The binder covers a largely hydrophobic, methionine-rich face of an SCP2 domain-containing protein from Mycolicibacterium. This surface is made of helices and a short strand, with more polar loops at its edges.

Target sequence: MFNSPAEVETTQAEFLKELLREEAVAAKIRDANVSFVLSYSDPTCSIHVDCVPSPAVVSFSSGEQSGDVELKMSAENGHLMWLGELNMMGAMARRKIKVKGNAAKMMGLLPMMSMATPRYREFCQQRGMAV

Starting nanobody: QVQLVESGGGLVQAGGSLRLSCAASGSISSFSILGWYRQAPGKQRELVAVILGGVFPLYADSVEGRSTISSDNAKNTVYLQLSSLKPEDTAVYYCNARRYGVRGFIPEYDYWGQGTQVTVSS

Modelled complex:
Amino acid sequence: MFNSPAEVETTQAEFLKELLREEAVAAKIRDANVSFVLSYSDPTCSIHVDCVPSPAVVSFSSGEQSGDVELKMSAENGHLMWLGELNMMGAMARRKIKVKGNAAKMMGLLPMMSMATPRYREFCQQRGMAV
Amino acid sequence: QVQLVESGGGLVQAGGSLRLSCAASGSISSFSILGWYRQAPGKQRELVAVILGGVFPLYADSVEGRSTISSDNAKNTVYLQLSSLKPEDTAVYYCNARRYGVRGFIPEYDYWGQGTQVTVSS
């Protein structure tokens, strides 16, 4: 689905910027005190989210970035994750998703990820993207 | 219902090692997250280590580099190896097993053991 880092930036990174401006989401994530990186392949790029400042800071790069927690996956699997269409634990068991970082901070991200799904689906529909 | 029973606690000198075991009454391969938590007197329960998706161990900063979490599906057992023990590691250690739905981040089940005491003397 994604043919360039720019396509990932204008979709998934822009989505996260919009998501984290919402006060309901921002309030929930402020207590997590976490930074995390989505390290994508196909194409290679990364999204860093620093949840410590208010508002949270989203940084896109065509290269690598680092944070308290890192999730490595294809850009397509990142898209499916935000849609709530990815079997996360099955993908981890098959090593389609790789995880490293601080345990408490990783566990603290799970509530925010559940809030993202309906919003990402709406974001994609408003832009005529495949859902 | 799955029951979790911890063992392997006890009194140990600082600098020593322990291996904690958590025996499950059913298959542990069906759980999304297996973990160990601990609670020291007068403190809140804190996460020590987890295995995500059966393959990715993650650790709390306080035990990073001196602990190993693992599992044995054939024995339905989760382990926590602790080394270089400090008096600050004194706590009741609890085993935890969680199952999430096939998609996303919706928890279905959360099981806890009764705990095993670890006491580290100086």
């Amino acid at each position: 689905m994604f043919n360039s880092p720019a396509e990932v930036e204008t979709t998934q990174a822009e989505f996260l910027k919009e998501l984290l401006r919402e006060e309901a989401v921002a309030a929930k994530i402020r207590d997590a005190n976490v930074s995390f990186v989505l390290s994508y392949s196909d194409p290679t790029c990364s999204i860093h989210v620093d949840c410590v400042p208010s508002p949270a800071v989203v940084s896109f790069s065509s290269g690598e970035q680092s944070g308290d927690v890192e999730l490595k996956m294809s850009a397509e699997n990142g898209h499916l994750m935000w849609l709530g269409e990815l079997n996360m634990m099955g993908a981890m068991a098959r090593r389609k998703i790789k995880v490293k970082g601080n345990a408490a901070k990783m566990m603290g991200l799970l509530p925010m990820m559940s809030m993202a799904t309906p919003r990402y689906r709406e974001f994609c529909q408003q832009r005529g993207m495949a859902v | 219902q799955v029951q979790l029973v911890e063992s392997g606690g006890g009194l140990v000198q600082a600098g020593g090692s322990l291996r904690l075991s958590c025996a499950a009454s059913g298959s542990i391969s069906s759980f999304s997250i297996l973990g160990w938590y601990r609670q020291a007197p007068g403190k809140q329960r804190e996460l020590v280590a987890v295995i995500l998706g059966g393959v990715f161990p993650l650790y709390a900063d306080s035990v990073e580099g001196r602990s190993t979490i693992s599992s044995d599906n054939a024995k339905n057992t989760v382990y926590l190896q602790l080394s270089s023990l400090k008096p600050e590691d004194t706590a009741v250690y609890y085993c935890n097993a969680r199952r999430y739905g096939v998609r996303g981040f919706i928890p279905e089940y959360d099981y806890w053991g009764q705990g095993t005491q670890v006491t580290v003397s100086s």

Numbering runs sequentially along each chain and follows no antibody scheme. The structures and every rise or fall in binding come from computation, and none has been checked by experiment. Each round makes one or more swaps in the binder and is compared with the baseline, the best design so far.

Round 1 tries L58F, and predicted binding is reduced. In CDR2, the leucine lies against the target's V99, K100, A103 and M106. Phenylalanine keeps all but K100, while the binder's F56 loses target I97 and K98. A few contacts form elsewhere, but the rigid ring seems to fit less well and to disturb its neighbours.

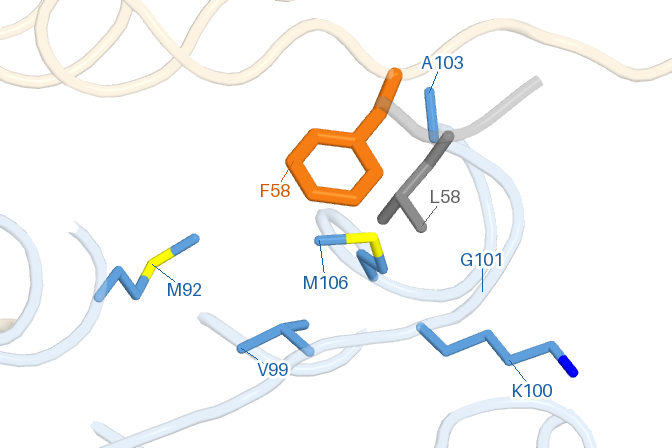
L58F near target V99, K100, A103 and M106, with the old side chain gray, the new one orange and target residues blue. Throughout, dashed lines are the polar contacts of just the one model drawn; the text follows the consensus of the predictions, so the two can differ.

With V102H in round 2, predicted binding is essentially unchanged. The CDR3 valine rests on the target's N87, whereas histidine only grazes L86 and N87. This contact with a polar loop appears to matter little.

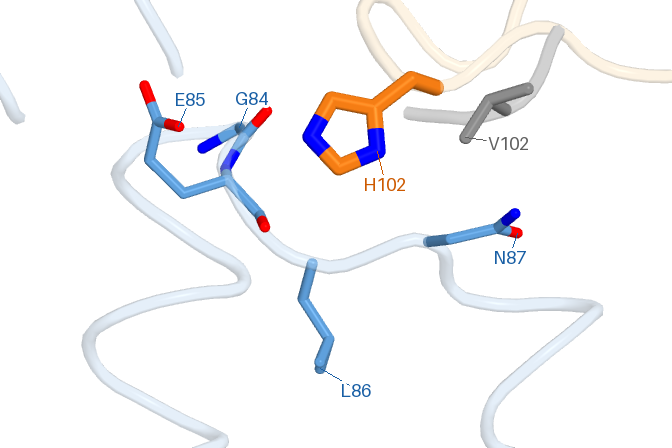
V102H beside target G84, E85, L86 and N87.

Round 3 combines F56L+Y59W+F105W and is far inferior by the score. Leucine at 56 keeps only V99 of the target's M92, I97, K98 and V99. Position 59 loses its backbone hydrogen bond to target A103, while tryptophan at 105 retains the phenylalanine's partners. The losses point toward CDR2, though no swap is tested separately.

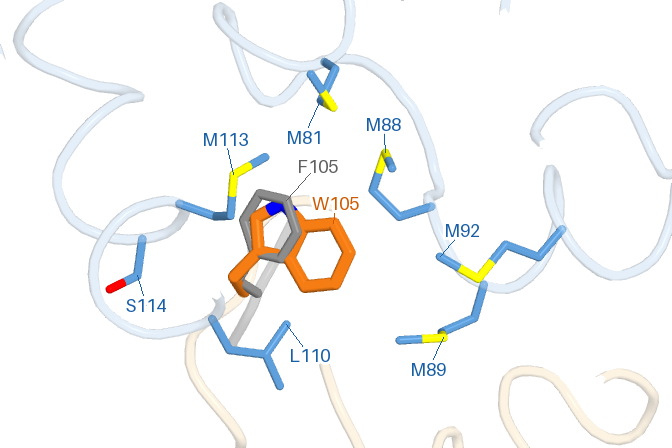
F105W among target M88, L110, M113 and S114.

L58Y, in round 4, is much less likely to bind, by the model. No reliable pose emerges, so its contacts cannot be read. Tyrosine plausibly repeats the shape problem of phenylalanine and adds a hydroxyl to a mostly nonpolar site.

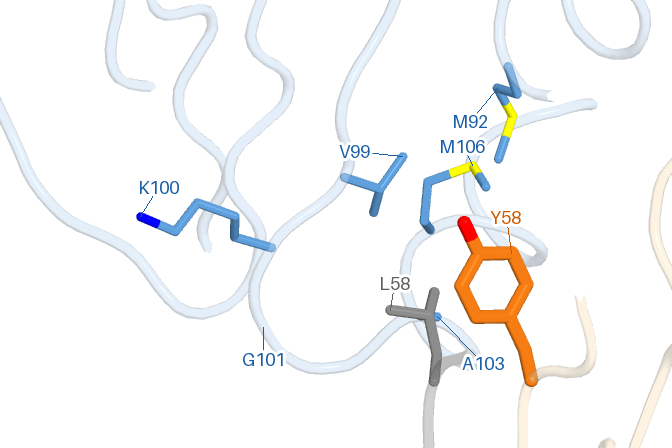
L58Y with target V99, K100, A103 and M106.

Round 5 makes G53L+V55F+V102Y, and predicted binding is sharply reduced. In the baseline, G53 skims the target's M89, M92 and A93, V55 meets A93 and R95, and V102 meets N87. All three side chains grow, so crowding is possible, but the complex is too uncertain to show where.

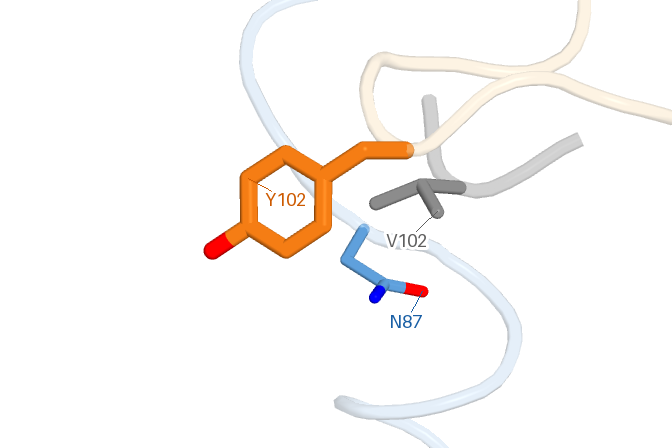
V102Y next to target N87.

In round 6, L58R+V102H+G104R is far inferior by the score and cannot be placed with confidence. V102H is harmless alone, which casts suspicion on the arginines. One brings charge to the leucine's hydrophobic site, and the other replaces a flexible glycine close to the target's G84 and L86.

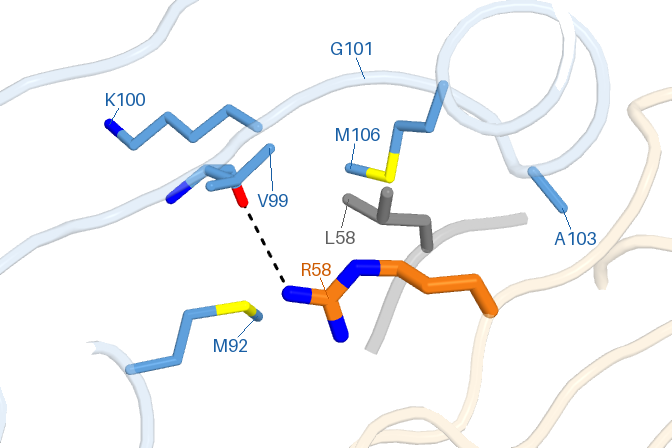
L58R near target V99, K100, A103 and M106.

L52D+G53N+R103Q follows in round 7 and is much less likely to bind, by the model. Two polar groups arrive where CDR2 faces the target's M89, M92, V99, M106 and M107, and the binder gives up the arginine that forms a salt bridge with target E85. Either could be costly, and there is no dependable pose to tell them apart.

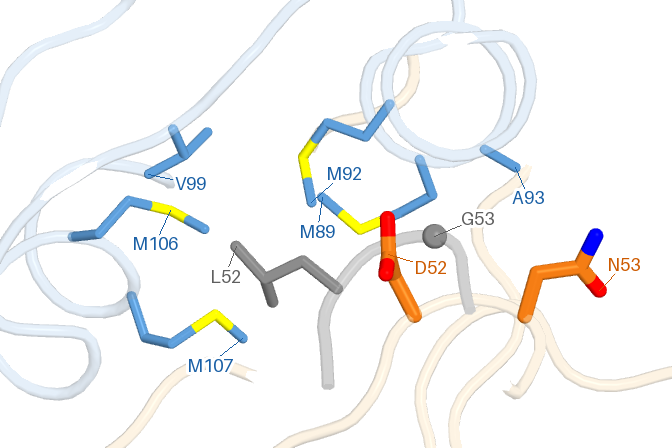
L52D and G53N facing target M89, M92, V99, M106 and M107.

Round 8 tests V102G, leaving predicted binding about the same. Glycine hardly reaches the target's N87, and the binder's framework L47 picks up target A104. Since both histidine and glycine are tolerated, the valine side chain looks dispensable.

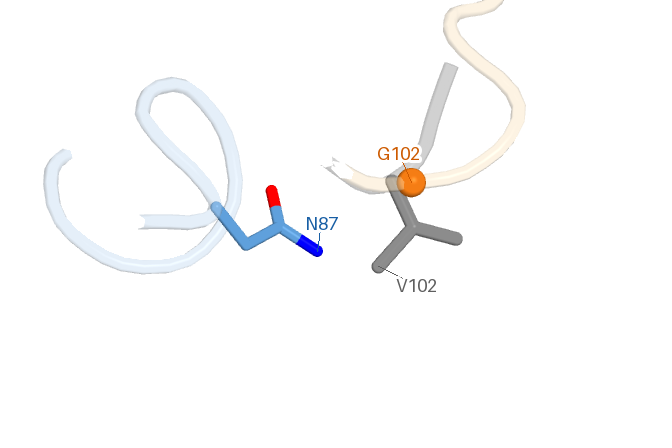
V102G beside target N87.

Round 9 brings R98Q, and predicted binding is improved. Both side chains at this CDR3 position only brush the target's M107, although the binder's Y100 now reaches target M89. Removing a charge beside a hydrophobic surface may help, or the loop may settle differently; the contacts do not decide it. R98Q joins the baseline.

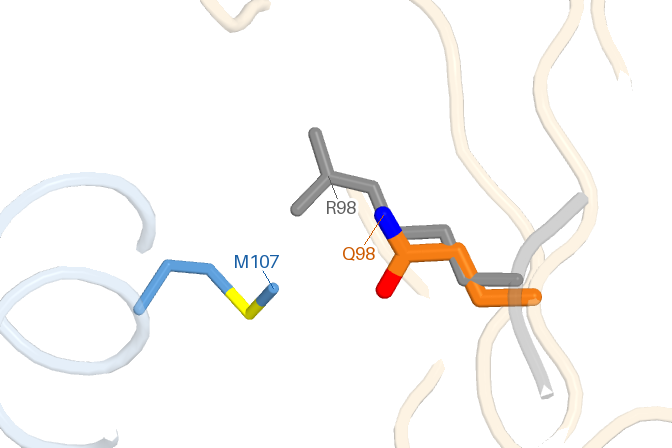
R98Q near target M107.

With L58V in round 10, the design is far inferior by the score and has no trustworthy pose. Valine is hydrophobic but shorter, and probably cannot span the space between the target's V99 and M106. Taken with the aromatic swaps, this suggests that the site needs leucine's particular size and shape.

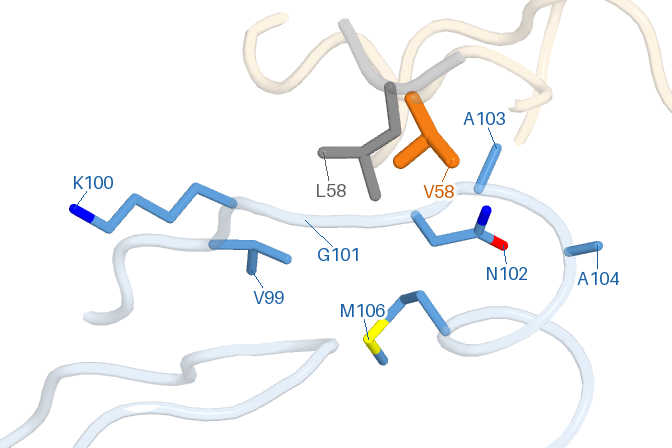
L58V laid onto the earlier design's pose, with target V99, K100, A103 and M106.

Round 11 joins G53A+F56I+R103Y, and the design is more likely to bind, by the model. Alanine's methyl group turns a glancing approach into packing against the target's M89 and M92. Isoleucine at 56 holds target M92 and V99 but lets go of I97 and K98. Tyrosine at 103 trades the salt bridge for a broad contact along the target's G84, E85, L86 and N87.

Elsewhere, the binder's I106 gains target S114, and its Y100 slips off target M89. Closer packing may outweigh the lost charge pair, though the credit belongs to the set. All three swaps enter the baseline.

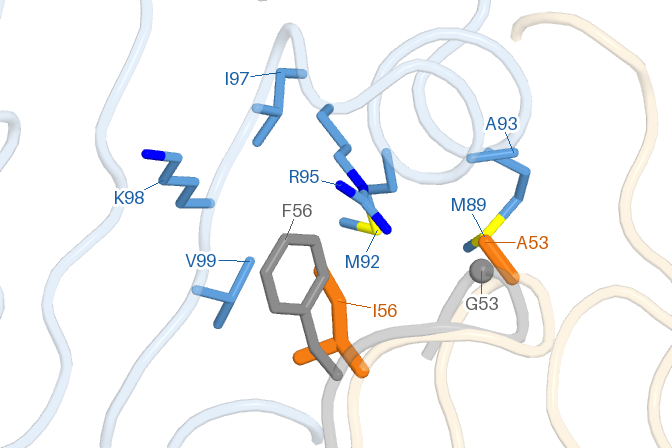
F56I and G53A against target M89, M92, A93 and V99.

For I106V in round 12, predicted binding holds steady. The shorter CDR3 side chain draws back from the target's S114, and the binder's L47 gains target M107. The S114 contact seems to be worth little at this position.

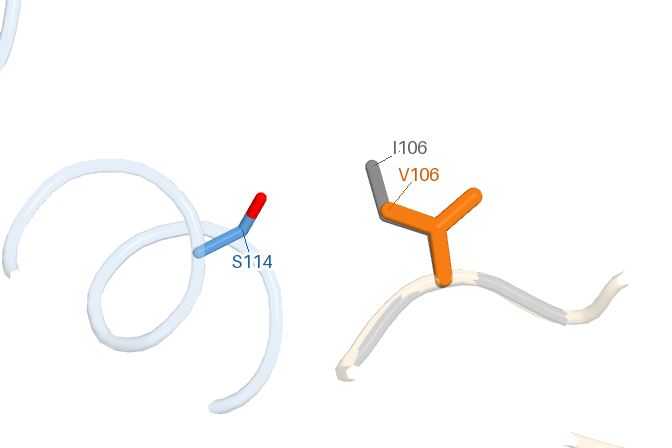
I106V beside target S114.

Round 13 tries I106T, which is about level with the baseline by the score. Threonine likewise makes only faint contact with the target's S114. Tolerance of a smaller and a more polar residue suggests a peripheral position, and isoleucine stays.

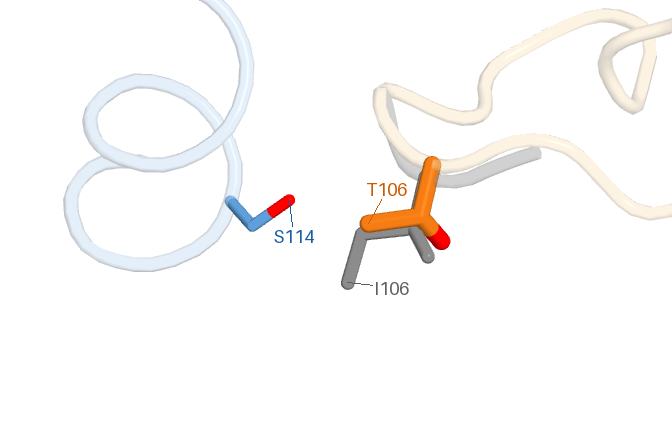
I106T beside target S114.

In round 14, L52H leaves predicted binding greatly reduced. The baseline leucine by now sits against the target's M92 and V99, while histidine merely grazes M92, M106 and M107. The binder's S32 and I33 also lose target M89, and its L47 loses target A104. A polar ring in this oily patch apparently unsettles contacts well beyond CDR2.

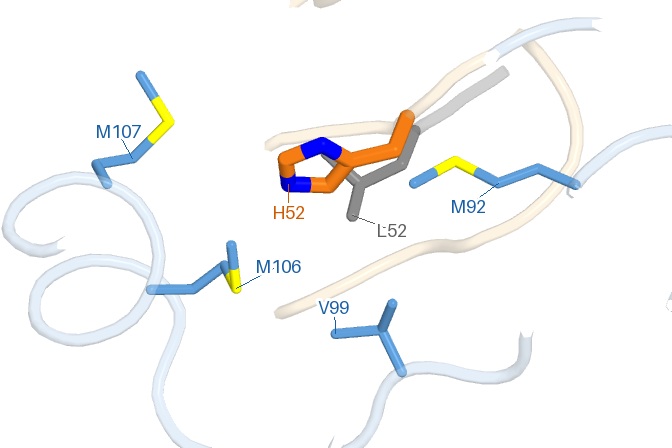
L52H among target M92, V99, M106 and M107.

V102H+Y103N+F105N, in round 15, is much less likely to bind, by the model. The baseline F105 nestles among the target's M81, M88, L110, M113, S114 and T117, but asparagine retains only a trace of M88. Asparagine at 103 abandons most of the target's G84–N87 loop. A new backbone hydrogen bond from H102 to target N87 does not compensate, and losing the two rings is the likely cause.

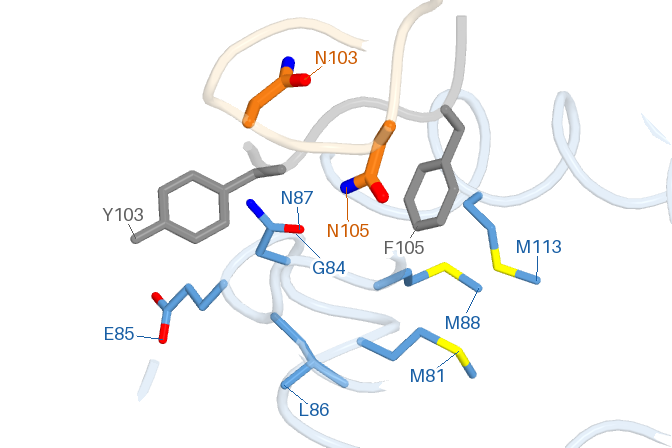
F105N and Y103N near target M81, the G84–N87 loop, M88 and M113.

Round 16 makes L52G+Y100N+V102T and is far inferior by the score, with no convincing pose. It removes the leucine that meets the target's M92 and V99 and the tyrosine that covers target L110. Position 102 tolerates other swaps, so these hydrophobic losses are the more probable explanation.

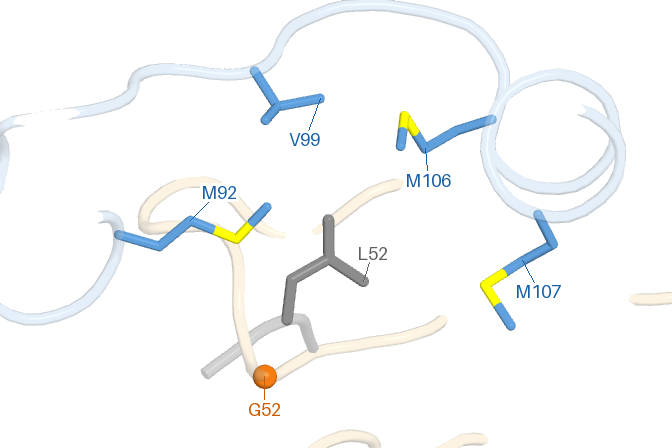
L52G laid onto the earlier design's pose, with target M92, V99, M106 and M107.

With Y59D+V102A+F105S in round 17, predicted binding is reduced. Aspartate at 59 preserves the hydrogen bond to the target's A103, which uses only backbone atoms, and alanine at 102 lightly touches target L86, N87 and M88. Serine at 105 just skims target L110, P111 and S114, and the binder's I106 loses S114. The vacated phenylalanine site is the likeliest cause, although the swap is not isolated.

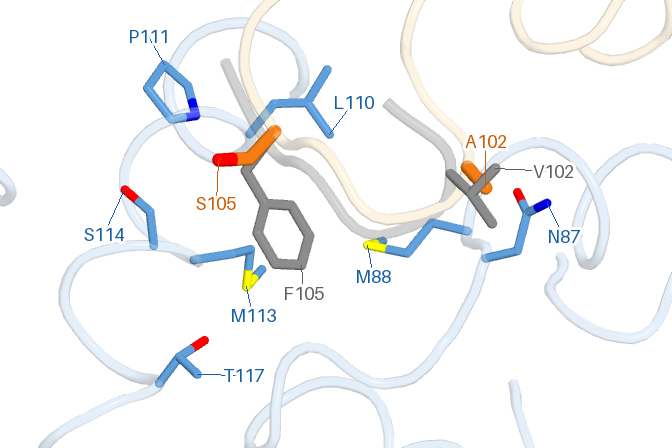
F105S and V102A near target N87, M88, L110, M113 and S114.

The best design overall is the baseline from round 11, carrying G53A+F56I+R98Q+R103Y. It is far more likely to bind than the starting nanobody, by the model, and its interface is predicted with confidence.

Final sequence: QVQLVESGGGLVQAGGSLRLSCAASGSISSFSILGWYRQAPGKQRELVAVILAGVIPLYADSVEGRSTISSDNAKNTVYLQLSSLKPEDTAVYYCNAQRYGVYGFIPEYDYWGQGTQVTVSS

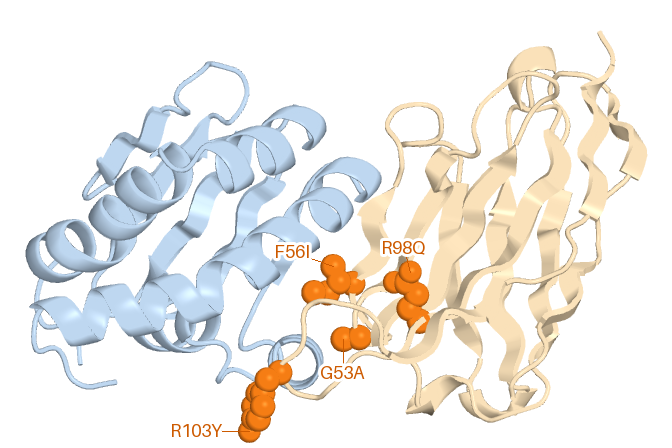
The final complex, with the target pale blue, the binder pale orange and the side chains that differ from the start as orange spheres.

On this target, the predictions favor closely fitted hydrophobic side chains in CDR2. The clearest preferences are leucine at 58, against the target's V99, K100, A103 and M106, and leucine at 52, against its M92 and V99. A small alanine at 53 and isoleucine at 56 suit the area around target M92, judging from their joint result. Binder S32 and I33 cover target M89, while the backbone of Y59 and residue D61 hydrogen-bond to target A103 and N102, respectively.

In CDR3, the predictions favor glutamine over arginine at 98. Combined swaps also support aromatic rings at 100 for target L110, at 103 for the target's G84–N87 loop, and at 105 for the patch around target M88, L110 and M113. The salt bridge to target E85 appears optional, and binder positions 102 and 106 leave room for variation. The changes to avoid are aromatic or shorter residues at 58, polar residues at 52, and small polar replacements for the CDR3 rings.